# Fitting a minibinder to phosphinothricin acetyltransferase

An exposed strand edge beside a helix poses a mixed chemical problem. The strand offers backbone hydrogen bonds, while the surrounding side chains set nonpolar patches among charged groups that are costly to strip of water. A 77-residue minibinder faced such a site on bacterial phosphinothricin acetyltransferase. All structures and binding changes described here were computed, not measured in the laboratory.

Target sequence: MRSGGPSEPPAAALIRRATRADAAAIAAVYDHYVRSTHVTFEEAGVDAHEMERRIADVEARGLPWLVSECDGEVAGYAYAGPWKARSAYRHTVESTIYLAHGRTGRGLGLPLCRALIEALHACGAHAVIGGIALPNAASIALHEKAGFHAIGRFAEVGRKFDRWIDVGYWQRLL

Starting binder: PNPNEPPTPEEIERYMERARALVAEFGDKYRVSVTGEAIFVFDRATRATLFAVGYNQPRRIFERLLRKSREYMEARR

The predicted pose of the binder on its target:
């Protein structure tokens, strides 16, 4: 699990709304996961221009995109998008959180996840769903600490690195 | 007080008061909300979360929240 031993201070972070200026840094955080992990099913990098467009799309929907800022740098980000397209789903969102690779295990994830949940409550969301490509014990622990509960697991719904990958879902009602 | 240590509970209350006083300087455009674990600054009209700081953060991050909030709000006056 994520651990900063008793003598290791947690990283100091301000959580704030993302801006267009963050797009390159957010893209760089994401690129690590795209290229090197199964935690996202995207297989090609996302450049700063495309990330700026994605940030704008989330904000145009009235949904939050937050960054965790450490020492003036983006150390992680979290946002939500629609769960499903049909209008009766409009009160349910899917959350996403990524931490910069060198910043994991420093206590940044839980405050960022909780801040996203509060931002979603403030904008009127009712349910939040997180999909987790498995295995990912750190993400599971993070979601459960943030009050999500396991819903289920789809076997072999993704394929990356020539391997079949399960996706589990966690839910929190607001 | 050491800027690298978390504030005391009494100091957190004073940061909340300072944040509320700050947003009040800008009428009803902004709101401070507090949960059991963080101070939040919101835009009322859009409901957007602008800034947040967790209670376990060093004092310097609380000061940064206040400074960045003022900068944000002044730019949109």

In the starting model, binder L50 and A52 formed backbone hydrogen bonds with target R17 and I15. The binder's second helix covered target L14, while binder F40 and F42 rested on the target helix bearing A115, E118 and A122. Each mutant was made from, and compared with, the parent, meaning the best design up to that point.

## T49W

T49W was predicted to weaken binding greatly. The parent's loop threonine lay against target L66, but the mutant could not be placed reliably on the target. The much larger indole may have been hard to accommodate.

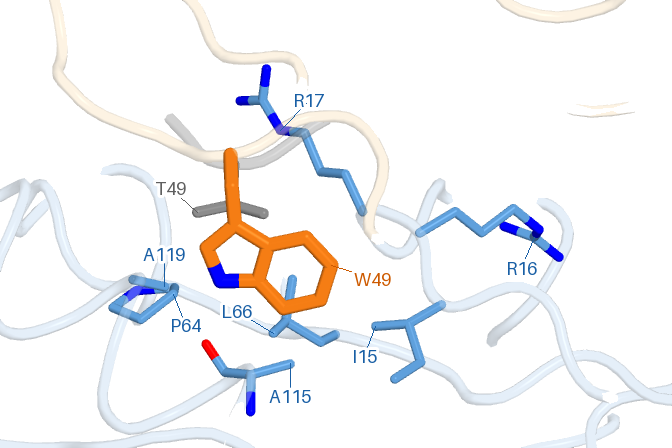
T49W laid onto the parent's pose near target L66, A115 and A119, with the old side chain gray, the new one orange and target residues blue. These views use one predicted model apiece and draw its polar contacts as dashes; a bond that most other predictions lack is treated as absent in the text.

## N4D

With N4D, predicted affinity decreased sharply. Binder N4, in a loop near the amino terminus, had no persistent target contact, and the mutant's docking was uncertain. The replacement added a negative charge, but the contacts did not explain the loss.

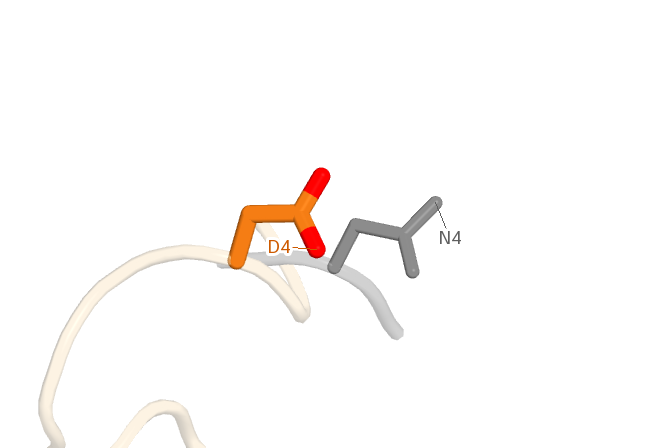
N4D, with no target residue close enough to be drawn.

## L65M

Replacing L65 with methionine caused a large decrease in predicted affinity. Both side chains reached target L14 from the binder's second helix, so no partner was lost. Branched leucine may have fitted that surface more snugly than the linear, more flexible methionine.

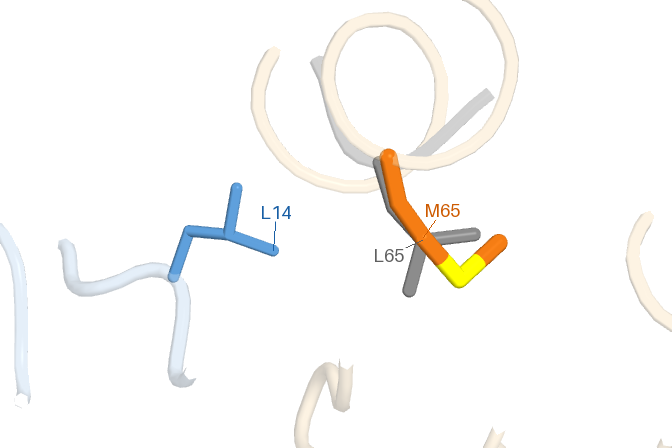
L65M beside target L14.

## P58I

The P58I mutant was predicted to bind far more weakly. Proline had touched target A12 from a binder loop, whereas isoleucine left the binding arrangement unresolved. Because proline restricts backbone rotation, it may have shaped the loop in a way that another nonpolar residue could not.

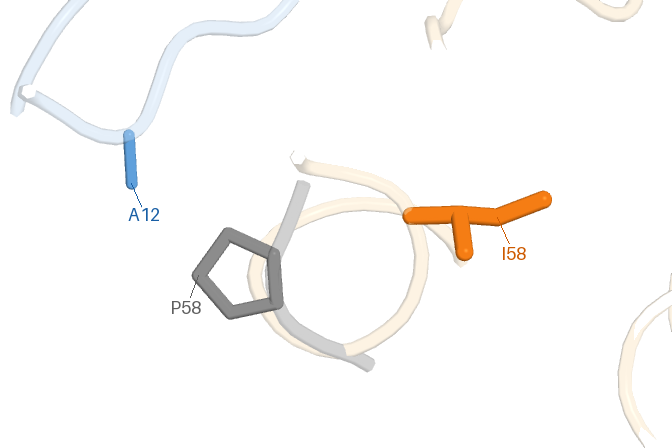
P58I laid onto the parent's pose beside target A12.

## F51Y

Predicted affinity decreased with F51Y. In the binder's third strand, phenylalanine lay against target R16; tyrosine kept that contact and also reached target L14. The added hydroxyl may have paid a desolvation cost without gaining a hydrogen bond in return.

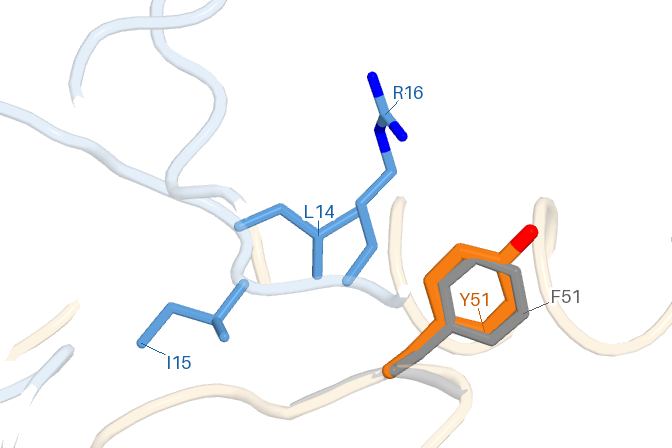
F51Y with target L14, I15 and R16.

## F40R

F40R was predicted to weaken binding substantially. From the second strand, phenylalanine had covered target A115 and E118. Arginine still touched E118 and formed a salt bridge with it, but lost A115. The ion pair was apparently a poor exchange for a broad nonpolar face against the helix.

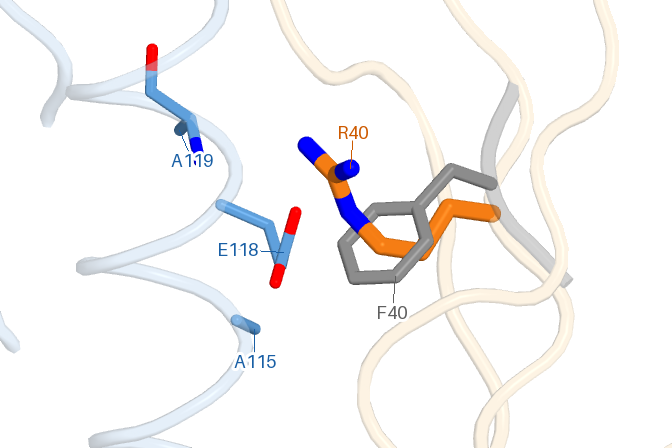
F40R with target A115, E118 and A119.

## R47L

A steep decrease in predicted affinity followed R47L. The binder's loop arginine had rested on target C123, and no dependable placement emerged for the mutant. Leucine may have lacked the reach or polarity needed there, although the uncertain structure could not settle this.

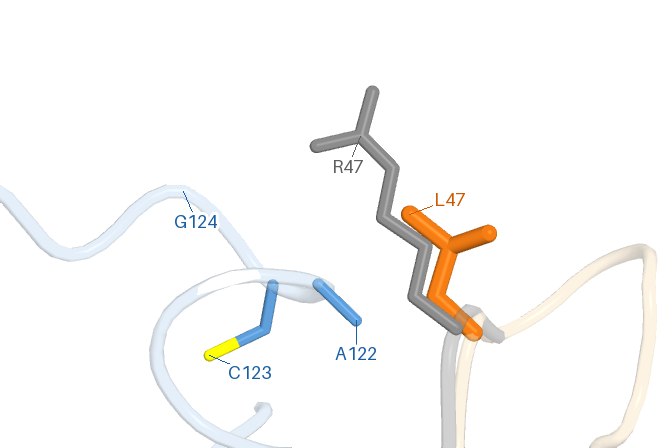
R47L near target A122, C123 and G124.

## G54F

G54F was predicted to strengthen binding greatly. Glycine, in the third strand, had made no lasting target contact, whereas phenylalanine reached target I15, P111, R114 and A115. Its ring probably filled vacant space between the target's strand and helix, burying nonpolar surface on both. Binder T49 also gained contact with target A119, and binder I61 with target A13. This mutant became the parent.

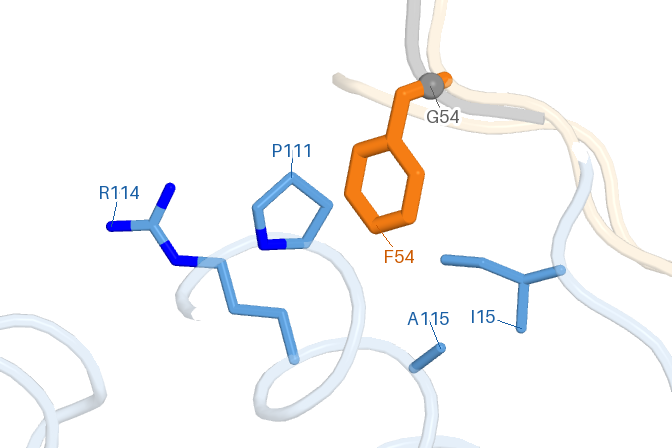
G54F with target I15, P111, R114 and A115.

## E37K

On the parent carrying G54F, E37K left predicted affinity about the same. The loop glutamate's salt bridge to target R114 disappeared and lysine found no regular partner, while binder T35 gained contact with target E118. Tolerance of a charge reversal suggested that the bridge contributed little net stabilization. The parent kept E37.

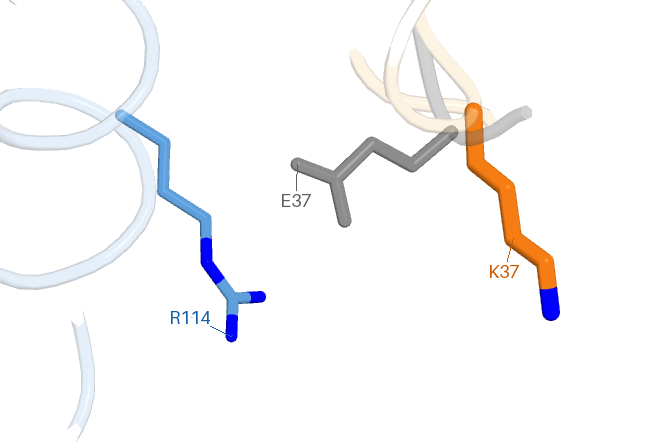
E37K near target R114.

## E37D

Shortening the same side chain with E37D made no appreciable difference to predicted affinity. Aspartate preserved the bridge to target R114; elsewhere, binder T35 met target E118 and binder Y72 hydrogen-bonded to target R17. Together with the lysine result, this pointed to a permissive position. The replacement was not retained.

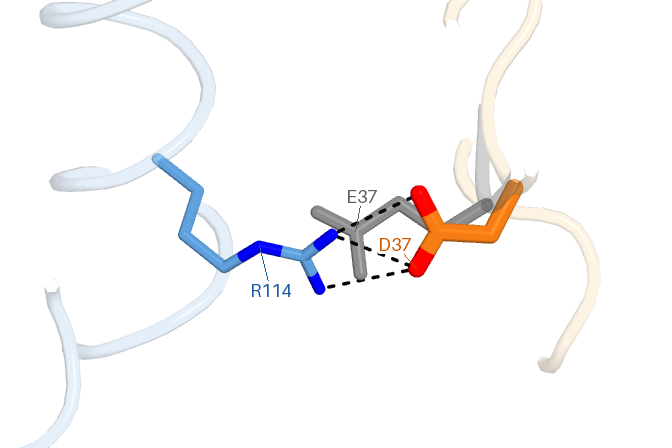
E37D near target R114.

## Q57Y

The Q57Y replacement was predicted to weaken binding. The loop glutamine had hydrogen-bonded to the backbone of target A13, while tyrosine instead leaned on target A12, A13 and P111. Binder R60 gained a salt bridge to target D71 and binder K68 reached target L14, but binder I61 lost A13. The new contacts apparently did not repay the lost hydrogen bond and packing.

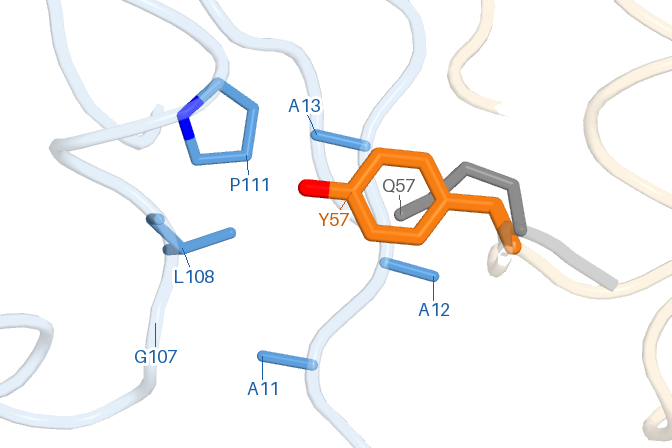
Q57Y with target residues including A12, A13 and P111.

## A48D

A48D decreased predicted affinity. The loop alanine had only grazed target R17, whereas aspartate lay against it and formed a salt bridge. The contacts alone did not account for the result, though partly dehydrating a carboxylate can cost more than pairing it returns.

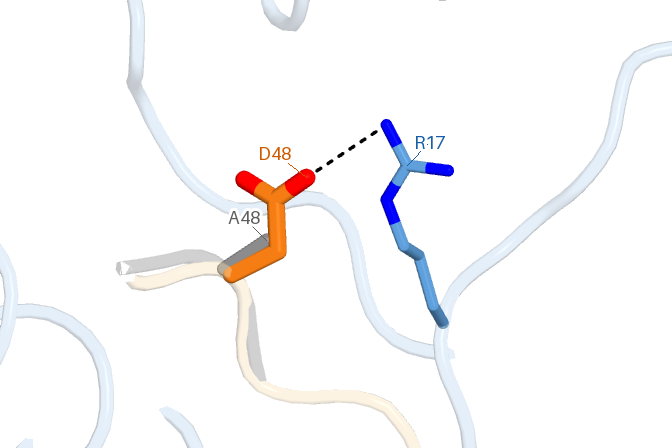
A48D beside target R17.

## T49W on the G54F parent

With F54 present, T49W was predicted to weaken binding severely. Threonine had touched target L66 and A119. Tryptophan kept both, added target P64 and C123, and made a backbone-to-backbone hydrogen bond with target G62. However, the binder shifted: its R47 lost target C123, its F54 lost target R114, and its Q57 lost the hydrogen bond to target A13. Making room for the indole seemed to disturb the wider interface.

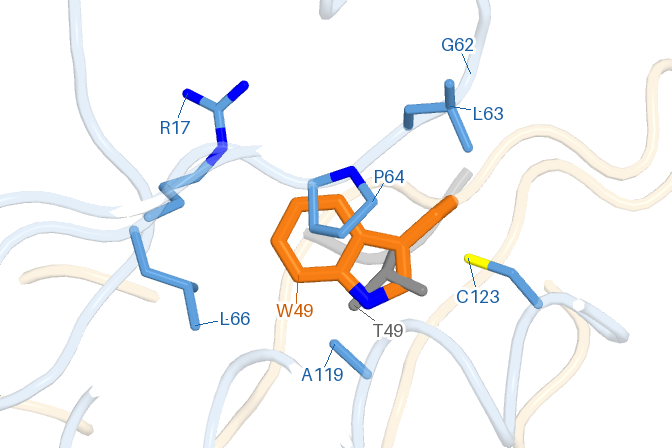
T49W with the parent laid onto the mutant's pose, near target G62, P64, L66, A119 and C123.

## T49I

Predicted affinity was essentially unchanged by T49I. Isoleucine retained threonine's contacts with target L66 and A119 and added E118. Both residues branch at the beta carbon, so greater hydrophobicity in a similar shape appeared to offer little. The parent stayed as it was.

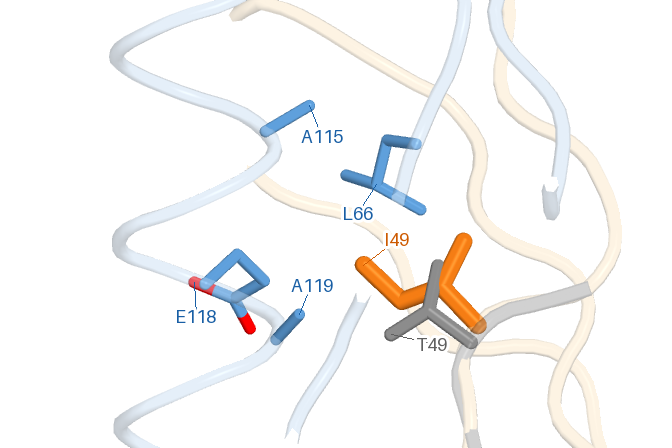
T49I with target L66, A115, E118 and A119.

## L65H

Histidine in place of L65 greatly decreased predicted affinity. Leucine had sat against target L14, but the mutant had no well-defined position on the target. A flat, polar imidazole probably suited this patch poorly. Alongside L65M, the result suggested that both shape and nonpolar character mattered.

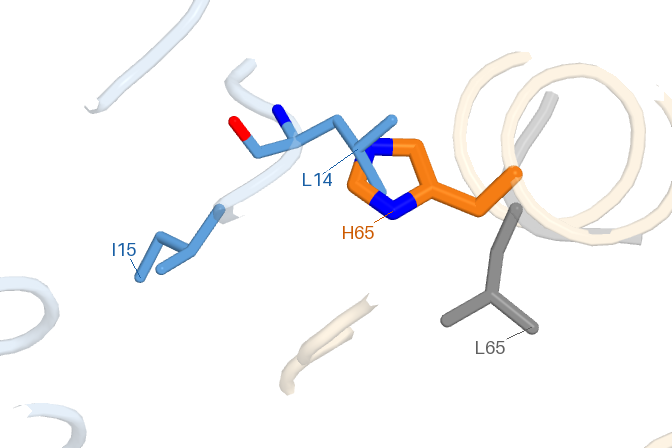
L65H laid onto the parent's pose near target L14 and I15.

## R64Y

R64Y was predicted neither to strengthen nor to weaken binding appreciably. Arginine, in the second helix, had touched target L14 and formed a salt bridge with target E69. Tyrosine contacted both and hydrogen-bonded to E69, while binder K68 also reached L14. One combination of packing and polar bonding seemingly substituted for another, and the parent kept R64.

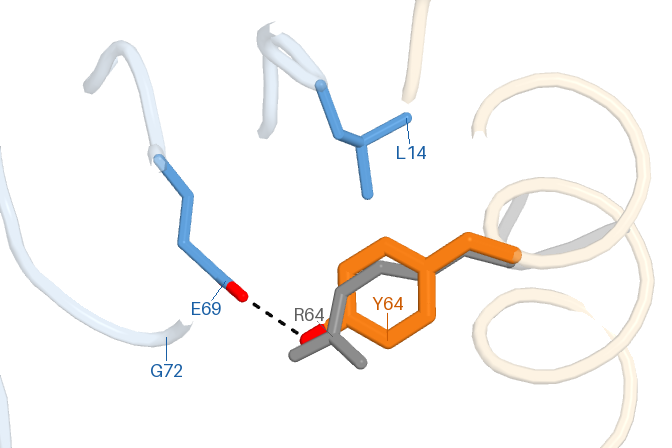
R64Y with target L14, E69 and G72.

## I61N

For I61N, the predicted decrease in affinity was large. Isoleucine had spanned target A12, A13 and L14 from the second helix, whereas asparagine made only a hydrogen bond to the A13 backbone. Binder Q57, K68 and Y72 gained interactions with target A13, L14 and R17, respectively, but these apparently could not make up for the lost nonpolar packing.

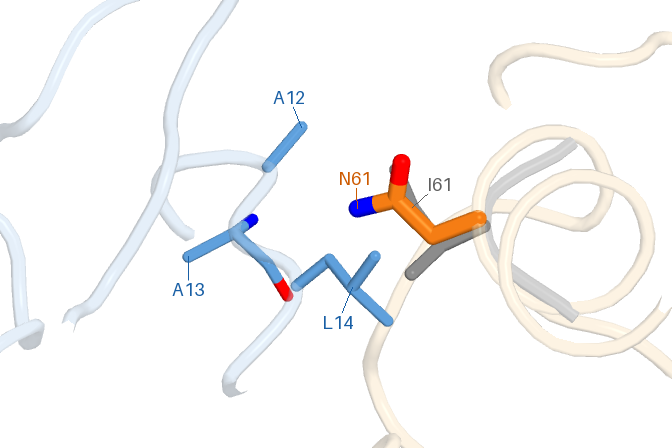
I61N with target A12, A13 and L14.

## T49L

Predicted affinity increased with T49L. Leucine maintained threonine's contacts with target L66 and A119 and also reached A115. Branching one carbon farther from the backbone may have let it fit this nonpolar patch better than isoleucine, without the bulk of tryptophan. The replacement was kept.

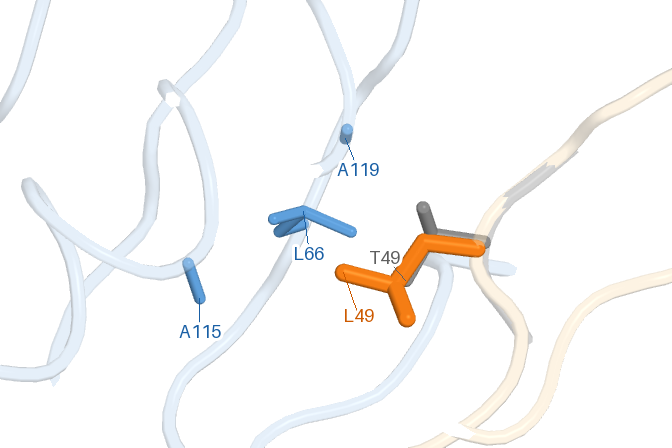
T49L with target L66, A115 and A119.

## G54F+T49L

The best design overall was G54F+T49L. Its interface was modelled with confidence, and it was predicted to bind far more strongly than the starting binder.

Final binder: PNPNEPPTPEEIERYMERARALVAEFGDKYRVSVTGEAIFVFDRATRALLFAVFYNQPRRIFERLLRKSREYMEARR

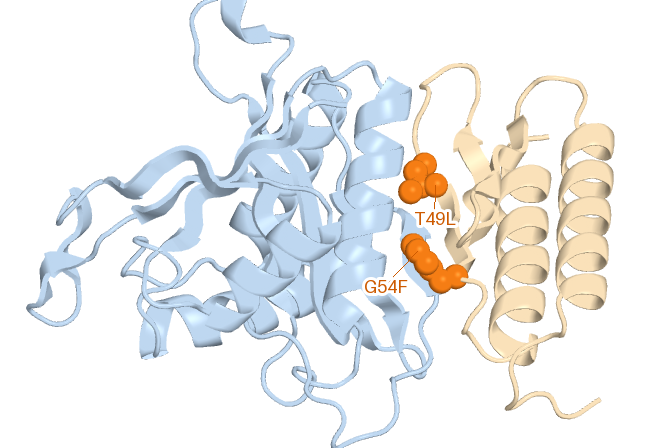
The whole final complex, with the target pale blue, the binder pale orange and the G54F and T49L side chains as orange spheres.

## What this target wants from a binder

The predictions favored a paired strand flanked by closely fitted nonpolar side chains. Binder L50 and A52 supplied backbone hydrogen bonds to target R17 and I15. Phenylalanine at binder position 54 linked target I15 to the neighboring helix, and leucine at 49 suited the patch formed by target L66, A115 and A119. Binder F40 and F42 covered the target helix, while I61 and L65 provided branched aliphatic surfaces against target L14.

Around this core, the models preferred binder R47, F51, Q57 and P58 to the single alternative tried at each. Position 37 tolerated either charge, and position 64 accepted arginine or tyrosine, both combining packing with a polar bond to target E69.

The predictions disfavored tryptophan at binder position 49, methionine at 65, aspartate at 4 or 48, and polar or charged replacements at 40, 61 and 65. Above all, they argued against trading well-fitted nonpolar packing for a new salt bridge or hydrogen bond.